Interviewer: The target is a dioxygenase from Methylobacterium pseudosasicola, possibly a single domain of it: MCVLTPQSIEGPFYVDPKLVRIDITEGRDGIPLRLRLRVIHAGPCTPVADARIDIWHCDARGLYSGYPGQGDDRSIDTSGQTFLRGTQTTDSEGCATFDTIYPGLIGPHGVVQG

The starting design is a 67-residue minibinder: MIYLAVVDENGRKILVRITEISKKDGKLILKAEVLNLGDEKINFKDLIDVKNDGLKIEIEAVEEEEQ

Folding the sequences together gives this model.
């Protein structure tokens, strides 16, 4: 299984979990969030089927799966974990869905507080 | 931030970064940037090298309404 491309050094913390799934939460605490995406050819405005979409983000505490040295004292090690990462492929309408949680400390007012 | 990397069947790639989620009139409103268009123009290098456009990504955040 090939990854899409190497990460840039500005590093979005990408790791391919090799998990095709809608629900990426793995039961982590957080405010539920569903994202619906549609990929379209910009010129003709027709759907792009069979596009691969990878999603990743940190949890409510700011932790990414798959990395050591996290947390205030760099003691938290999530190596080998895959939470909040996933892959979907767009359907014939160009659509894909992820079930996830809000990243970071987002209140129910919906404002991101990073 | 939420990151989305989209690759079509031809290998075109767009990196999207959702930077804000807010609530207005009971609906979620997203701010997102395509990283090939600004700071939104900071792109994966491969997308810049391959081609410049052709893809549009619409993103909607939906609150779950049931258990």

Where do they meet?

Designer: Mostly along target strands. Binder strand 1 makes backbone hydrogen bonds with target R52, D54 and W56, while strand 5 pairs with the target from R34 to A42. Binder side chains cover hydrophobic target residues, including L35, L37, V39, I53 and I55. Every structure and outcome here is computed, and none has been checked by experiment.

Interviewer: The first trial makes two swaps in the binder, S22E in strand 2 and E64L in a loop. What happens?

Designer: Predicted affinity is higher, and this becomes the template, the design later trials build on. E64 forms a salt bridge with target R34 but sits near the target's negative D99. Leucine gives up both charge interactions, lies against target P32, L33 and R34, and adds a backbone hydrogen bond to P32. E22 has no lasting contact, so L64 is the likelier cause, though neither swap is tested alone.

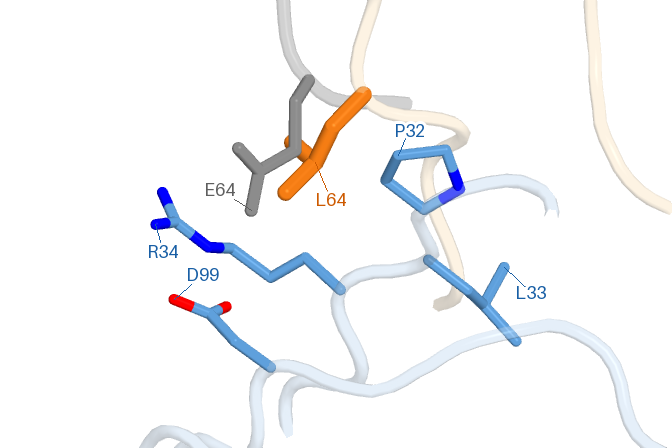
E64L beside target P32, L33, R34 and D99, with the old side chain gray, the new one orange and target residues blue. These views use one predicted model apiece and draw its polar contacts as dashes; the discussion ignores those that don't recur across predictions.

Interviewer: What about A5V in strand 1 with L28E in strand 3?

Designer: They lower predicted affinity. V5 keeps alanine's contacts with target D54 and W56 and reaches E10, while binder L15 moves from W56 to E10. Position 28 only grazes the target, but a charge near target L33 and Y102 may be unwelcome.

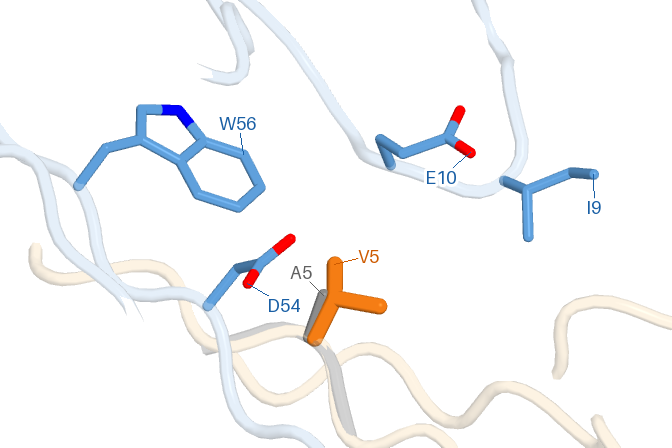
A5V with target I9, E10, D54 and W56.

Interviewer: And L4H in strand 1 with E58D in strand 5?

Designer: Predicted affinity drops. L4 nestles against target L37, I55 and F98, whereas the more polar histidine goes to target W56 and Y64. The binder shifts, and its I2 loses hydrophobic contacts. The shorter D58 keeps its backbone bond to target R38 but loses the salt bridge and the contact with target I40.

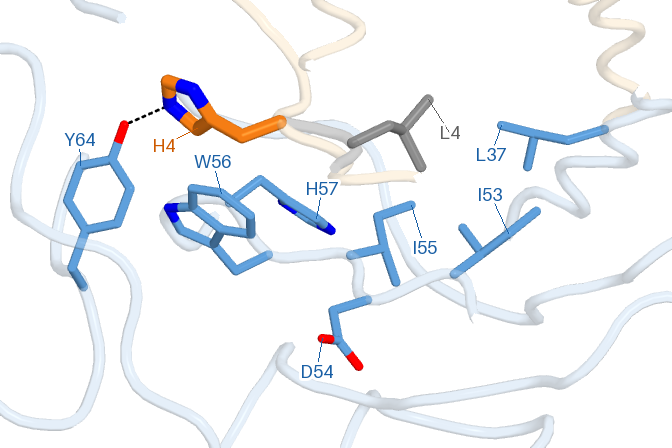
L4H among target L37, I55, W56 and Y64.

Interviewer: How do I57V and E60Q, both in strand 5, fare?

Designer: Predicted affinity is about the same, so the template stays. V57 meets target V39, where isoleucine only skims L37 and R38. Q60 preserves the backbone bond to target R36, which needs no side-chain charge.

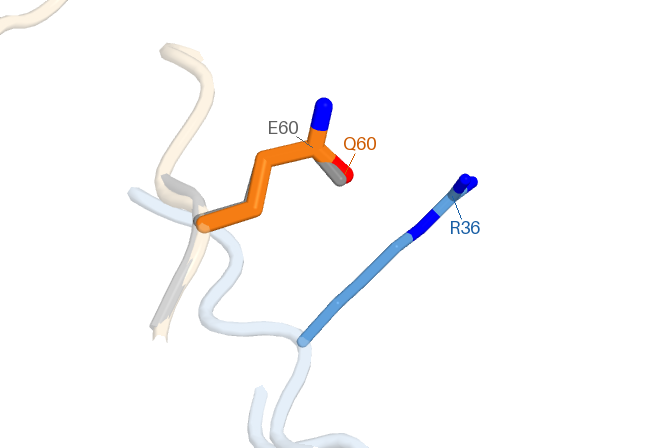
E60Q next to target R36.

Interviewer: Suppose I57V comes with I18V in strand 2.

Designer: There is little change in predicted affinity. Neither residue at 18 holds a target contact, and V57 now only brushes target L37, R38 and V39. Trimming these side chains seems to cost little.

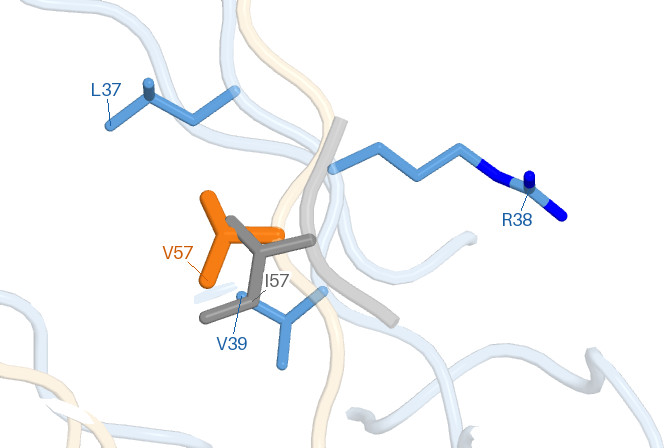
I57V near target L37, R38 and V39.

Interviewer: What do L55F and E63D do in strand 5?

Designer: The pair gives lower predicted affinity. F55 gains packing against target V39, but D63 loses glutamate's contact with target I31 and Y102, including the hydrogen bond to Y102. Binder L64 also loses its backbone bond to target P32. Aspartate may simply be too short.

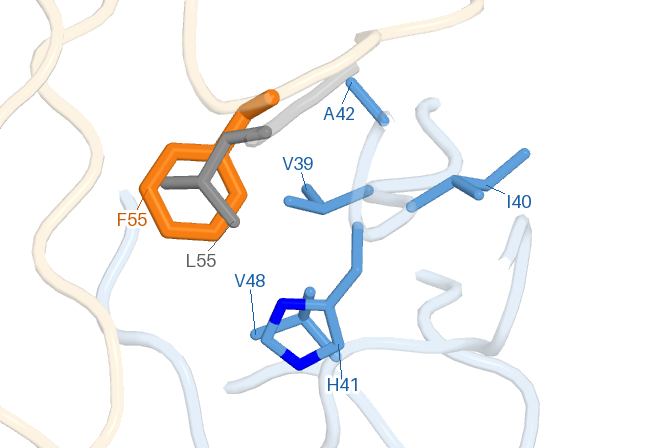
L55F with target V39, I40, H41, A42 and V48.

Interviewer: And Y3F in strand 1 with E60Y?

Designer: Predicted affinity holds roughly level. F3 keeps tyrosine's contacts with target P12 and W56, suggesting the hydroxyl is dispensable. Y60 adds packing and a hydrogen bond with target R36, without evident benefit.

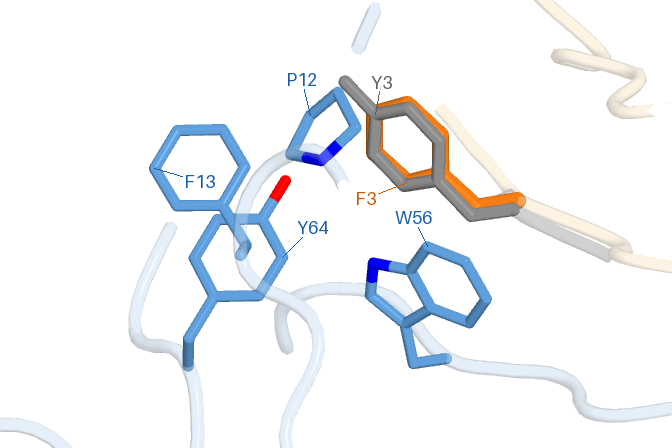
Y3F beside target P12, F13, W56 and Y64.

Interviewer: What comes of I2K in strand 1 and A61F in strand 5?

Designer: Predicted affinity is lower, and the binder sits differently. I2 fits against target L35, I55, H57 and P103, while lysine finds no stable partner. F61 only grazes target R34. Either charge in a hydrophobic patch or bulk at 61 could displace the binder.

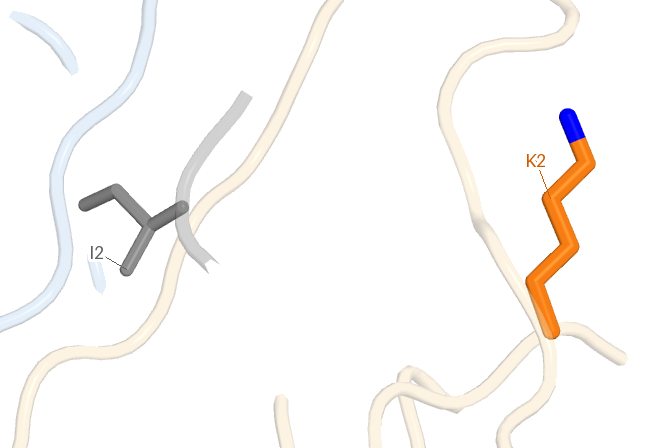
I2K, with the old binder laid onto the new pose and no target residue close enough to draw.

Interviewer: How about L4Y, with I21L in strand 2?

Designer: This trial lowers predicted affinity. Position 4 loses target L37, I55 and F98, and position 21 loses target Y102. The binder shifts, pulling its I2 off target L35, I55 and H57. As with histidine, a polar ring may fit poorly at 4.

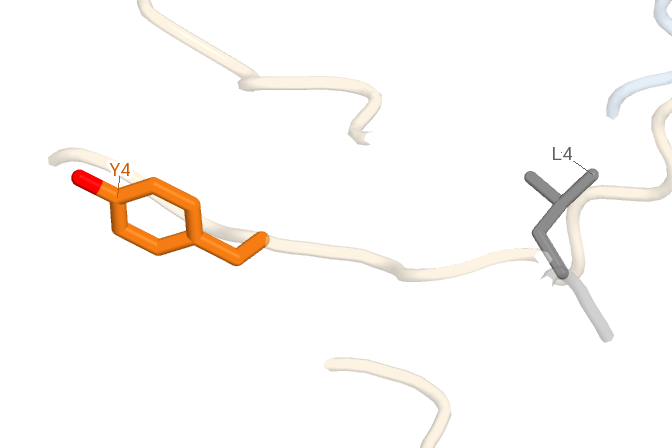
L4Y, with the old binder overlaid on the new pose and no target residue near enough to show.

Interviewer: What happens with E58K and E63A?

Designer: Predicted affinity falls. Lysine cannot replace the salt bridge to the target's positive R38, and alanine largely lets go of target I31 and Y102. Binder L64 again loses its backbone bond. Both glutamates look useful, although neither is changed alone.

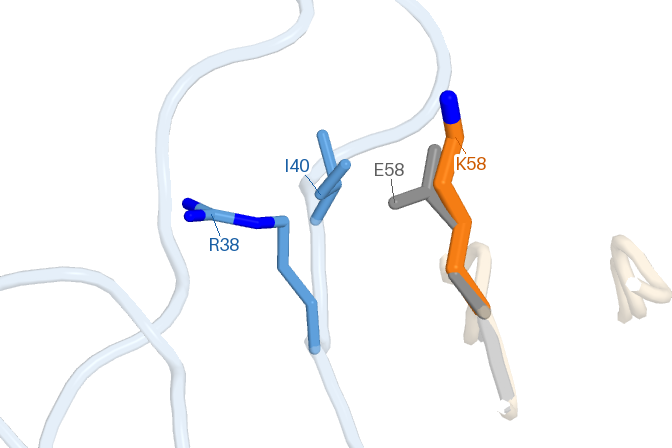
E58K beside target R38 and I40.

Interviewer: And I18Q with A61M?

Designer: Together they have lower predicted affinity. M61 rests on target L33 and L35, which alanine hardly reaches, and Q18 brushes target P103. Binder E58 slips off target I40, but the contacts give no clear explanation.

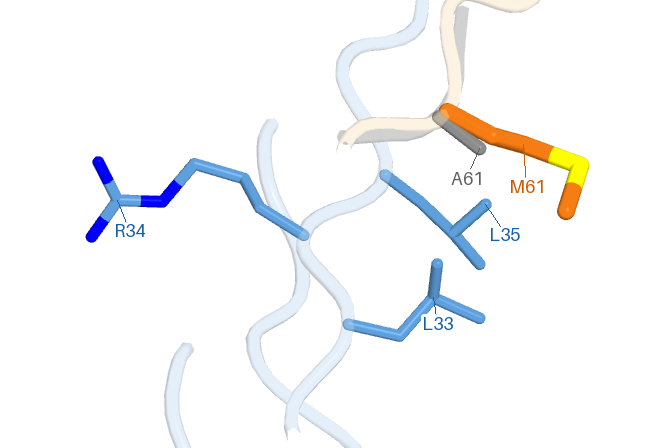
A61M with target L33, R34 and L35.

Interviewer: Take V6F in strand 1 and E66F in the terminal loop.

Designer: Predicted affinity comes out lower. F6 adds target L37 to valine's partners, V39 and I53, and F66 sits more fully on target P32 than glutamate does. Added contact does not explain a loss, though a ring might crowd position 6.

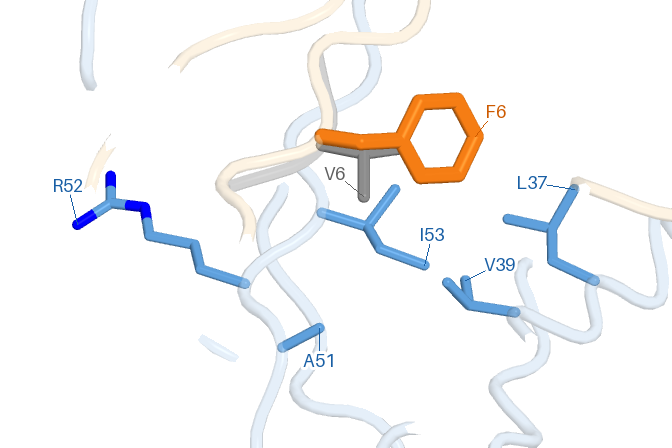
V6F among target L37, V39 and I53.

Interviewer: What about L4I, with I29Y in strand 3?

Designer: Predicted affinity is higher, and both swaps enter the template. I4 keeps only target L37 of leucine's partners, but binder A5 and V7 now reach target I9, and binder R12 hydrogen-bonds to target H41. Position 29 has no persistent target contact before or after. Isoleucine's preference for strands may help seat strand 1, or Y29 may act through the fold; the trial cannot separate them.

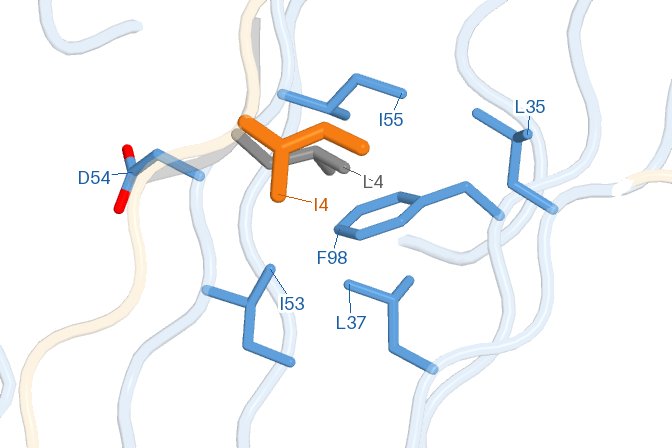
L4I with target L35, L37, I53, I55 and F98.

Interviewer: On that template, how do V34I in strand 3 and V62E in strand 5 do?

Designer: They leave predicted affinity essentially unchanged. Binder position 34 still makes no lasting contact. E62 keeps the backbone bond to target R34 and trades packing there for a salt bridge to target R36, perhaps an even exchange.

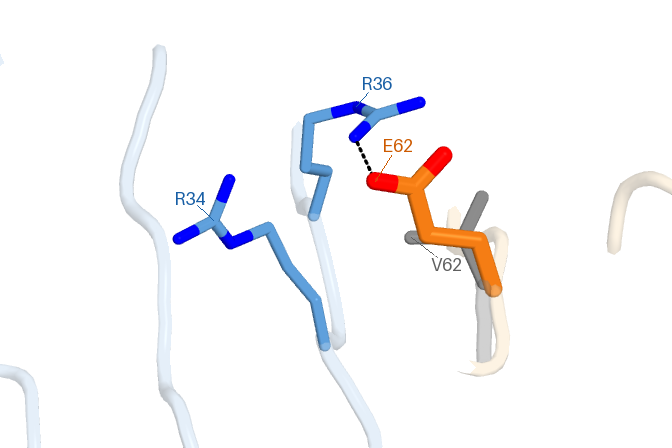
V62E beside target R34 and R36.

Interviewer: And V6Q, with T19R in strand 2?

Designer: Predicted affinity is far lower. Q6 keeps target I53 but loses V39, and binder A5 and V7 come off target I9. Neither residue at 19 engages the target, so a polar amide in a hydrophobic spot is the likelier cause.

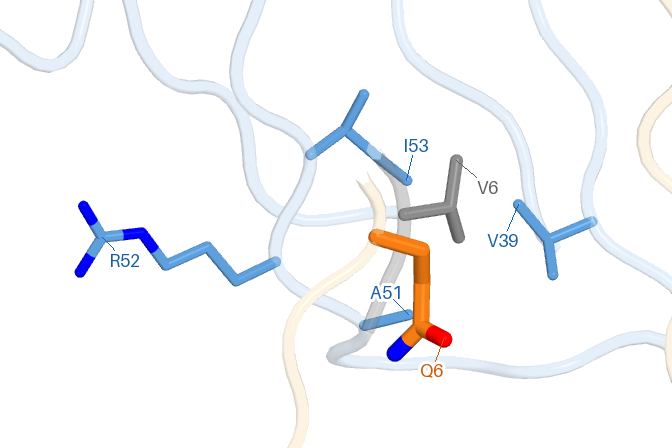
V6Q with target V39, A51, R52 and I53.

Interviewer: What if V62E is paired with K13E in strand 2?

Designer: Predicted affinity hardly moves. E13 stays against target I9 but loses lysine's hydrogen bond to the backbone of target S8. E62 again bridges to target R36, with no net gain for the pair.

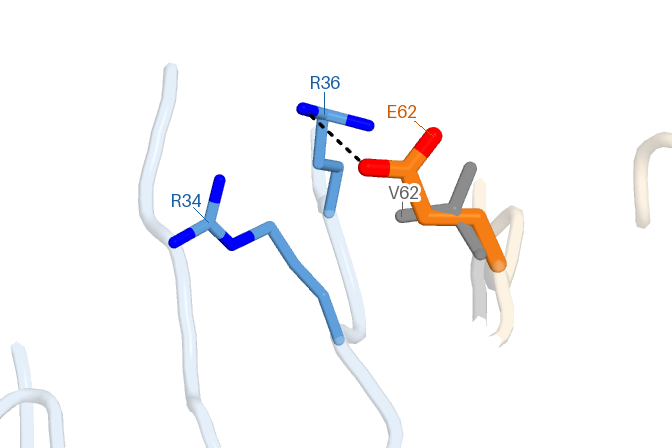
V62E near target R34 and R36.

Interviewer: And K13E with the loop swap E9K?

Designer: The result is similar predicted affinity, so neither is kept. K9 turns a like-charge approach to target D50 into a salt bridge, while E13 again loses the bond to target S8. The effects may cancel, or both may be small.

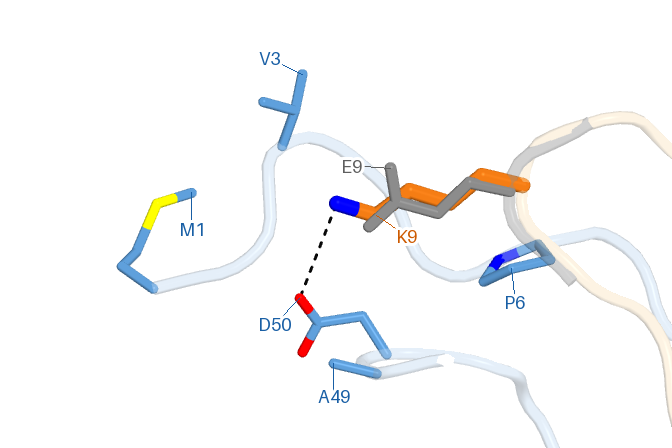
E9K with target M1, V3, P6, A49 and D50.

Interviewer: Which design is best overall?

Designer: The one carrying L4I, S22E, I29Y and E64L, with a confidently modelled interface and far higher predicted affinity than the start: MIYIAVVDENGRKILVRITEIEKKDGKLYLKAEVLNLGDEKINFKDLIDVKNDGLKIEIEAVELEEQ

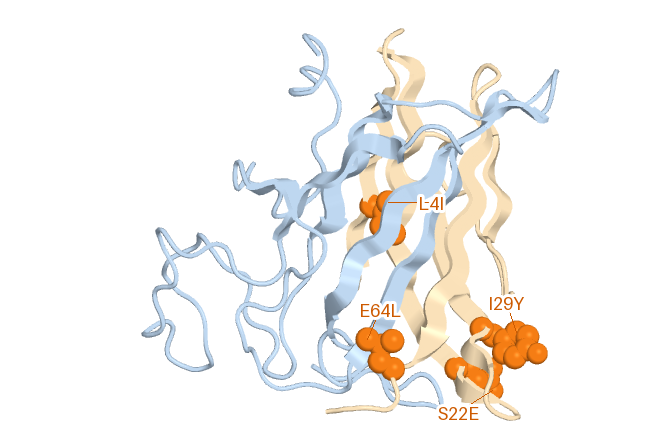
The final complex, with the target pale blue, the binder pale orange and side chains that differ from the start as orange spheres.

Interviewer: So what does this target want from a binder?

Designer: The predictions favor backbone pairing through binder strands 1 and 5, supported by aliphatic side chains: I2 against target L35 and I55, I4 against target L37, and V6 against target V39 and I53. Either tyrosine or phenylalanine at binder position 3 suits target P12 and W56. Further along, they favor E58 for target R38, E63 for target Y102, and an uncharged L64 beside target P32.

Since the swaps come in pairs, individual preferences are inferences. Still, the predictions argue against charge at binder position 2, polar rings at 4, a ring or amide at 6, bulk at 61, and shortening the glutamates at 58 and 63. New salt bridges from positions 9 and 62 bring no clear predicted gain.